# Nanobody substitutions against a Clostridiales DUF448 protein

The target is a DUF448 domain-containing protein from a Clostridiales bacterium, and the sequence used may represent one domain of it.

Target sequence: MTGKKVPMRTCIACRACKEKKDLLRIVKTNEGIVPDASGKLSGRGAYVCYDSVCVAKMKKTKALNRAFSCDVPESVYDGIEEAIKSENKS

The site combines a helical surface, running from target V76 to E87, with strand residues L24, I33, V34 and P35 and loop residues including Y50 and K89. The binder was a 125-residue nanobody.

Starting nanobody: QVQLQESGGGLVQPGGSLRLSCAASGLTFPFNRFGWFRQAPGKEREFVAMITALGLRTDYADSVKGRFTISRDNGKNTVYLQMDSLKPEDTAVYYCAAQSVLPKSALPYGLDVSWGQGTQVTVSS

This is the structural model for those sequences.
Amino acid sequence: MTGKKVPMRTCIACRACKEKKDLLRIVKTNEGIVPDASGKLSGRGAYVCYDSVCVAKMKKTKALNRAFSCDVPESVYDGIEEAIKSENKS
Amino acid sequence: QVQLQESGGGLVQPGGSLRLSCAASGLTFPFNRFGWFRQAPGKEREFVAMITALGLRTDYADSVKGRFTISRDNGKNTVYLQMDSLKPEDTAVYYCAAQSVLPKSALPYGLDVSWGQGTQVTVSS
């Protein structure tokens, strides 16, 4: 009996294919572009590794601008970077 | 700037449960860590619980571990405190607090912590 399929997604920066749960989802909502670690927000999603190198590359290349077909403010990129960093603070 | 409104407080018997809510306004909700603090009459405000901006880590005061659970719903811009097995010593005004993950220099007016007005929790027979 084969195991059930596990949802896989591709990191927008490094293009690694990983289980959906191992990537940070970023969602364009009616009110803005935000991180969605729970996966419960409605909207079109993009995925990035929980890795500062991947987040930095995403910022440099403006990958979310292309993924969402809109101008994404630098403050959104900075906020995502800082949110990931803050998960390791006491 | 984040504005915070607590609700869900009230009177409950020992051993009972309450769920506090903290509704947050502002587009920056997902970029804030959140905490609950409490202040009993004649005492200093003390830490109760914290949840990180992505919700991946939580911390609790020793006095509430195993009884209280902090959570967040970014779709509703709301932070919760589920309080179970309540004791009279849990009686206090409970405050929600938000702190941006952004550097202080990037914040409007240099403010990095926002507080709600509080909700009263009373545990009594």

Both chains are numbered sequentially, without an antibody numbering scheme. All structures and binding effects described here were computed, and none was measured. Each round modified the reference, meaning the best design up to that point, and was compared with it.

## Round 1: P30Q/T52I/L102R

In the starting nanobody, CDR1 P30 rested on target V34 and P35, CDR2 T52 hydrogen-bonded to target E87, and CDR3 L102 lay against target G79. Replacing them together decreased predicted affinity sharply, and the variant was dropped. No reliable bound arrangement emerged. Isoleucine lacks the hydroxyl that threonine offered E87, but any of the substitutions could have been responsible.

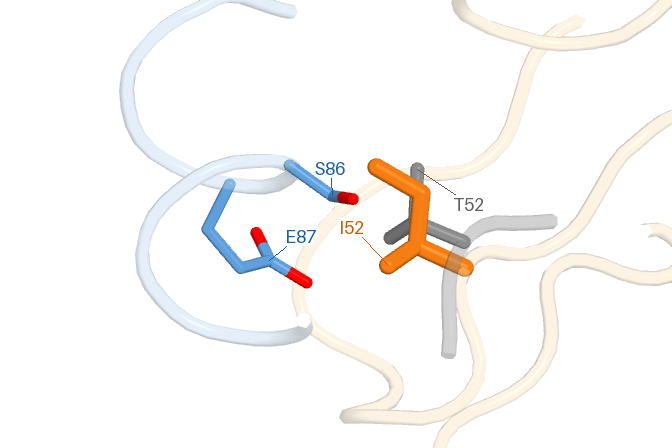
T52I near target S86 and E87, with the old side chain in gray, the new one in orange and target residues in blue. Each close-up shows one of several predicted models, with close polar atoms joined by dashes; the text follows the consensus of the predictions, so the two can differ.

## Round 2: R57Y

Binder R57, in CDR2, donated hydrogen bonds to the backbone of target E87 and K89. With tyrosine there, predicted affinity decreased, so arginine stayed. Y57 leaned on K89 without those bonds, although binder A53 gained a backbone hydrogen bond to E87. Arginine's flexible reach and multiple donors probably suit the carbonyls at the helix end better than a rigid ring does.

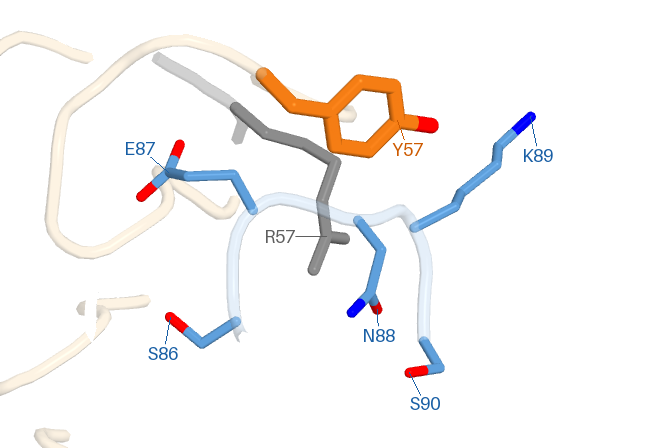
R57Y beside the target stretch from S86 to S90.

## Round 3: L54M

Binder L54, in CDR2, nestled among target L24, P35, A83, I84 and E87, and made a backbone hydrogen bond to E87. Methionine brought a large decrease in predicted affinity and was rejected. The complex could not be modelled with confidence. Since methionine is also hydrophobic, this pocket may depend on leucine's branched shape.

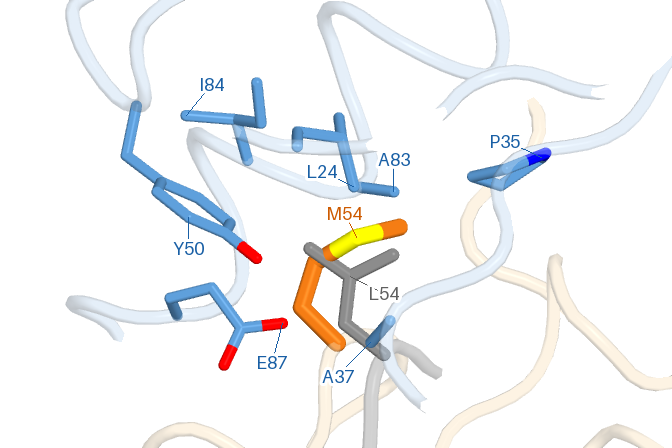
L54M amid target L24, P35, A83, I84 and E87.

## Round 4: L54F

Phenylalanine was next to replace binder L54 in the pocket between the target's strands and helix. Predicted affinity again decreased steeply, and leucine was retained. With no dependable pose, the cause is uncertain, but the ring may be too broad for the space.

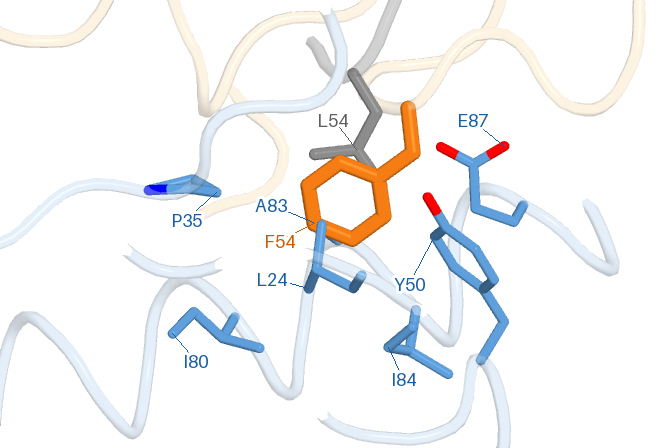
L54F with target L24, P35, Y50, I80, A83, I84 and E87.

## Round 5: P103V

Binder P103, in CDR3, only grazed target E82. Valine increased predicted affinity, and this variant became the reference. V103 itself made no persistent contact. Elsewhere, binder F31 reached target V76, binder R33 hydrogen-bonded to target S86, and binder V101 settled on target G79, while binder L27 left target E31. Removing proline's backbone constraint may have let the loops sit better against the helix.

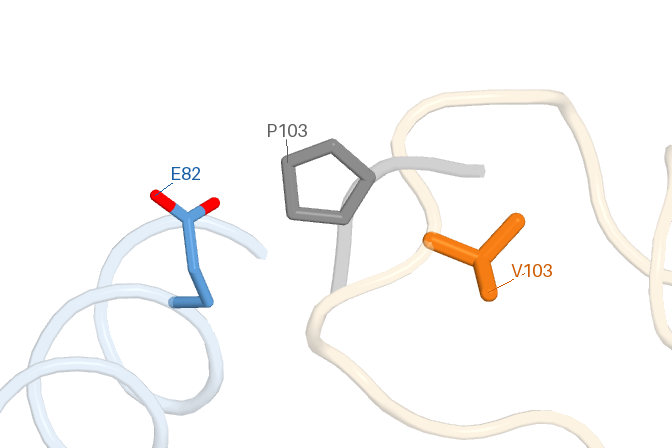
P103V near target E82.

## Round 6: P30A

Binder P30 lay against target strand residues V34 and P35. An increase in predicted affinity followed the change to alanine, which was carried forward. A30 kept the same partners, and binder R57 lost its hydrogen bond to the target K89 backbone. These contacts do not explain the gain, though a less constrained CDR1 is one possibility.

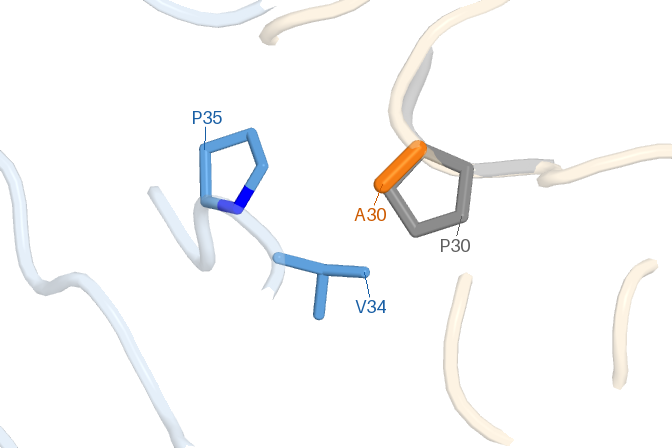
P30A against target V34 and P35.

## Round 7: V101S

Binder V101, in CDR3, covered G79, E82 and A83 on the target helix. Serine decreased predicted affinity greatly and was discarded. S101 touched only E82, binder R33 lost its bond to target S86, and binder L102 came away from target D78. Glycine and alanine leave a shallow nonpolar patch on the helix, which valine probably fills better than a small polar side chain.

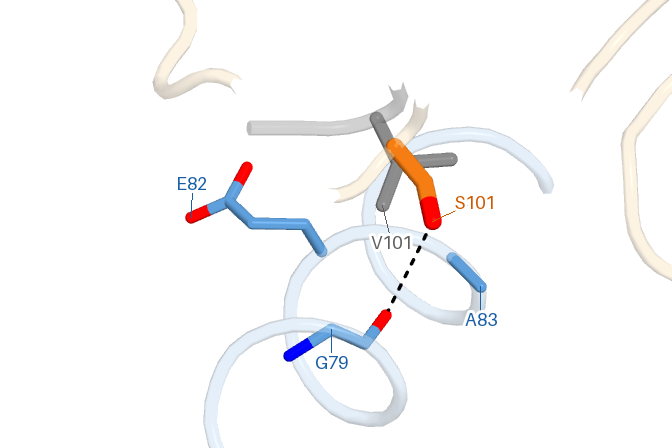
V101S facing target G79, E82 and A83.

## Round 8: T28V

Binder T28, in CDR1, brushed target V34. Predicted affinity was essentially unchanged with valine, and the reference stood. V28 made the same marginal contact, so exchanging a hydroxyl for a methyl group apparently mattered little at this edge.

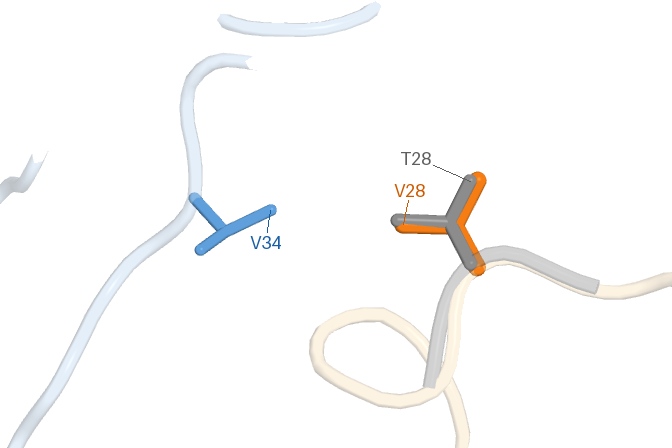
T28V next to target V34.

## Round 9: L54Y

In the current reference, binder L54 touched target Y50 as well as its original pocket partners. Tyrosine caused a large decrease in predicted affinity and was not kept. No trustworthy pose was obtained. Together with methionine and phenylalanine, the result suggests a pocket with strict shape requirements.

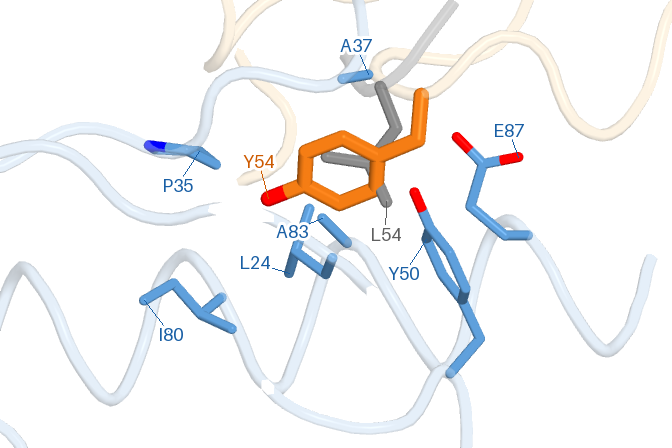
L54Y surrounded by target L24, P35, Y50, I80, A83 and E87.

## Round 10: A106D

Binder A106, in CDR3, had no lasting contact with the target. Aspartate left predicted affinity about level and was not adopted. D106 did form a salt bridge with target K89. An exposed charge pair may gain little once the cost of shedding water and restraining a flexible lysine is paid.

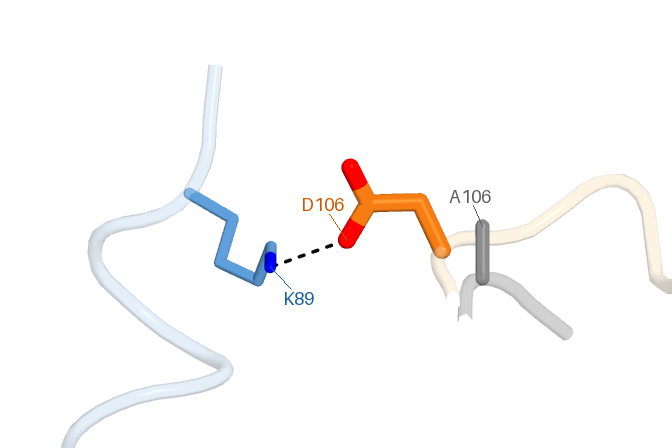
A106D and target K89.

## Round 11: L111V

Binder L111, also in CDR3, did not consistently touch the target. Shortening it to valine made no appreciable difference to predicted affinity, so leucine remained. V111 likewise stayed off the interface, the likely reason for the tolerance.

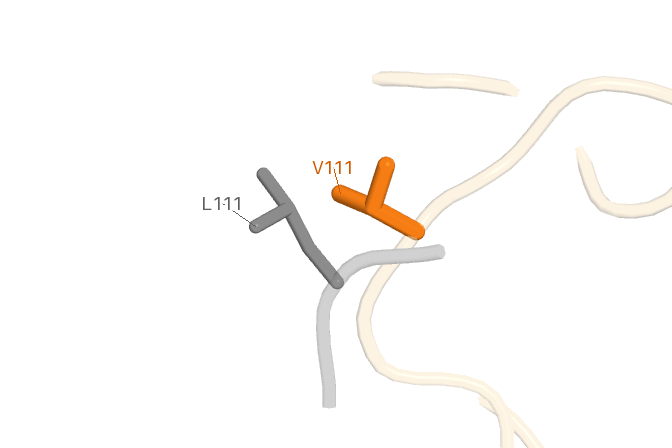
L111V, with no target residue close enough to be drawn.

## Round 12: F31G/L54I/V101L

Binder F31, in CDR1, spanned target V34, P35, V76, G79 and I80, while binder L54 occupied its pocket and binder V101 covered the neighboring helix face. Predicted affinity decreased heavily, and the combination was abandoned. The variant could not be placed reliably on the target. Glycine removed a broad hydrophobic surface as the other contacts were reshaped, so the individual effects cannot be separated.

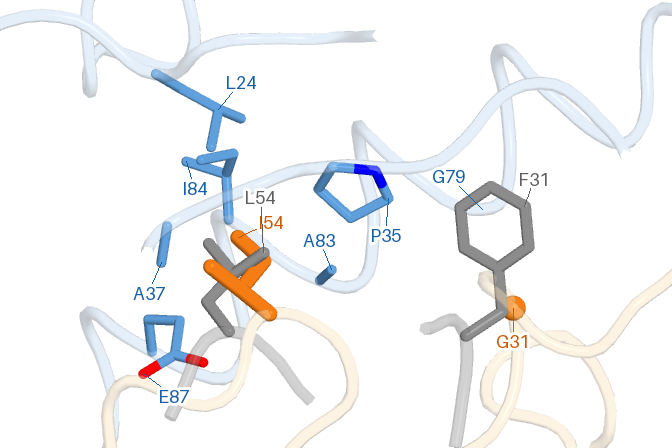
L54I and F31G with target L24, P35, G79, A83, I84 and E87.

## Round 13: S100D/L102K/L111V

Of these CDR3 residues, only L102 made steady contact, with target D78 and E82. Predicted affinity held roughly constant, and the reference was kept. K102 lay against the same acidic residues without forming a salt bridge, while D100 and V111 made no stable contact. These positions appear tolerant, although opposing effects could have cancelled.

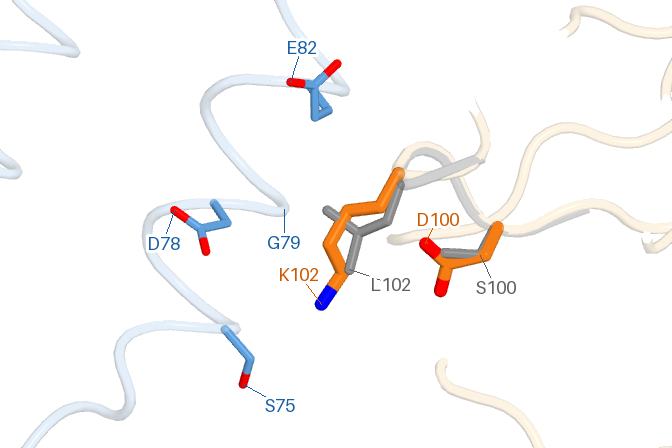
L102K and S100D near target S75, D78, G79 and E82.

## Round 14: F31Y

The ring of binder F31 bridged target V34 and P35 on the strand and V76, G79 and I80 on the helix. Adding a hydroxyl decreased predicted affinity, and phenylalanine stayed. Y31 hydrogen-bonded to the backbone of target I33 but lost V76. The new bond may not have repaid the cost of burying a polar group and shifting the ring.

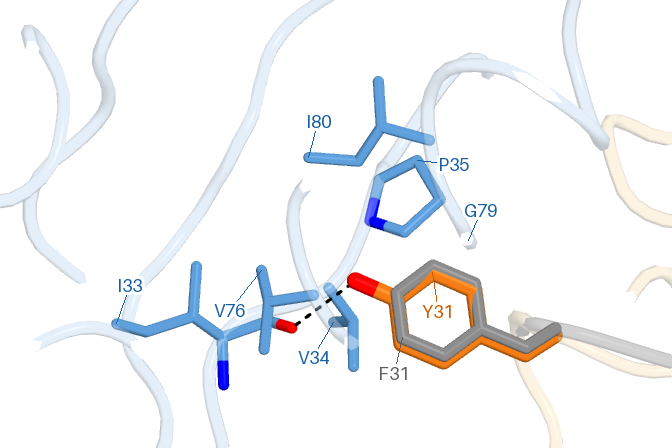
F31Y among target I33, V34, P35, V76, G79 and I80.

## Round 15: T28V/R33E/P108R

In CDR1, T28 skimmed target V34 and R33 hydrogen-bonded to target S86, while CDR3 P108 had no regular target contact. The combination increased predicted affinity and became the reference. V28 remained marginal, E33 preserved the bond to S86, and R108 stayed off the interface. Binder R57 gained hydrogen bonds to the backbone of target E87 and K89.

R33 had been close to target K89 in the starting design, so reversing its charge may have relieved repulsion. T28V alone had been neutral, but neither R33E nor P108R was tried separately, so the credit remains unassigned.

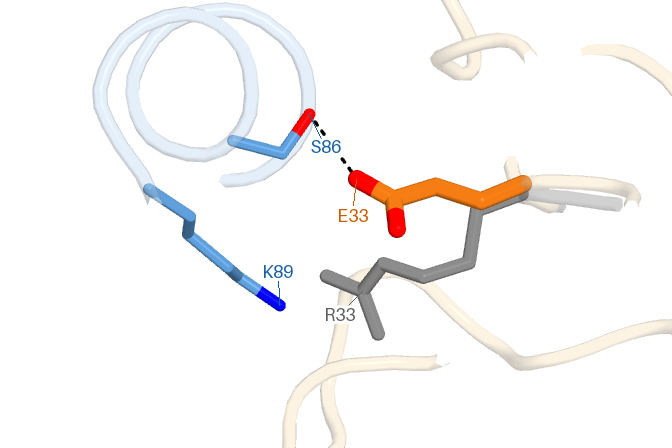
R33E near target S86 and K89.

## Round 16: V103Y

Binder V103 now made a backbone hydrogen bond to target K89. Tyrosine produced no clear change in predicted affinity, and valine was retained. Y103 had only glancing contact with K89. The earlier gain here may therefore have owed more to removing proline than to valine specifically.

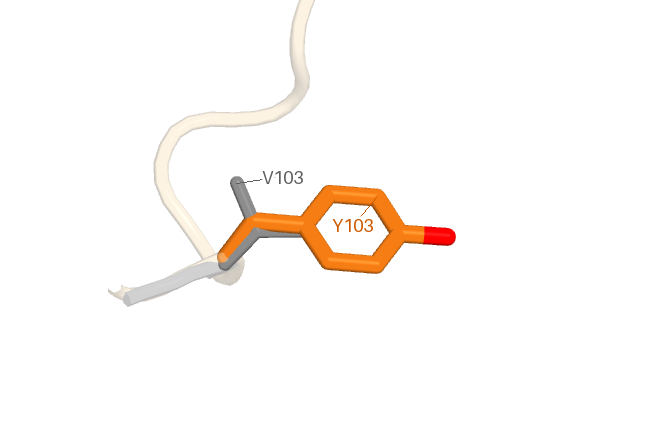
V103Y, with no target residue near enough to appear.

## The final design

The best design overall came from round 15 and carried T28V/P30A/R33E/P103V/P108R. Its predicted affinity was far higher than that of the starting nanobody, and its interface was modelled with confidence.

Final nanobody: QVQLQESGGGLVQPGGSLRLSCAASGLVFAFNEFGWFRQAPGKEREFVAMITALGLRTDYADSVKGRFTISRDNGKNTVYLQMDSLKPEDTAVYYCAAQSVLVKSALRYGLDVSWGQGTQVTVSS

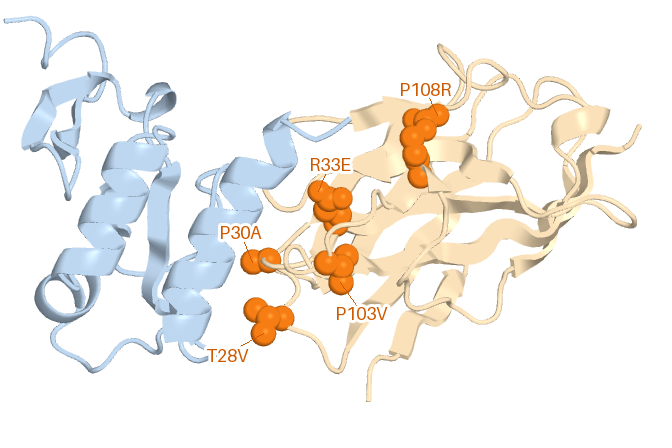
The final complex, with the target in pale blue, the binder in pale orange and side chains that differ from the start as orange spheres.

## What this target wants from a binder

The predictions favor a closely fitted hydrophobic core: binder L54 in the pocket formed by target L24, P35, A83 and I84, binder F31 between target P35 and the helix, and binder V101 over target G79 and A83. They argue against methionine or the tested aromatics at 54, tyrosine at 31 and serine at 101.

Around the helix end, they favor binder R57 over tyrosine for bonding to the target backbone. The best model also had binder T52 bonded to target E87, binder L56 against target Y50 and binder E33 bonded to target S86, though none was tested alone.

In the loops, the predictions favor alanine at binder position 30 and valine or tyrosine at 103 over proline. Binder positions 28, 100, 102, 106 and 111 offered little in the neutral variants, even with a new salt bridge, so the modelled core should not be traded for extra polar contacts.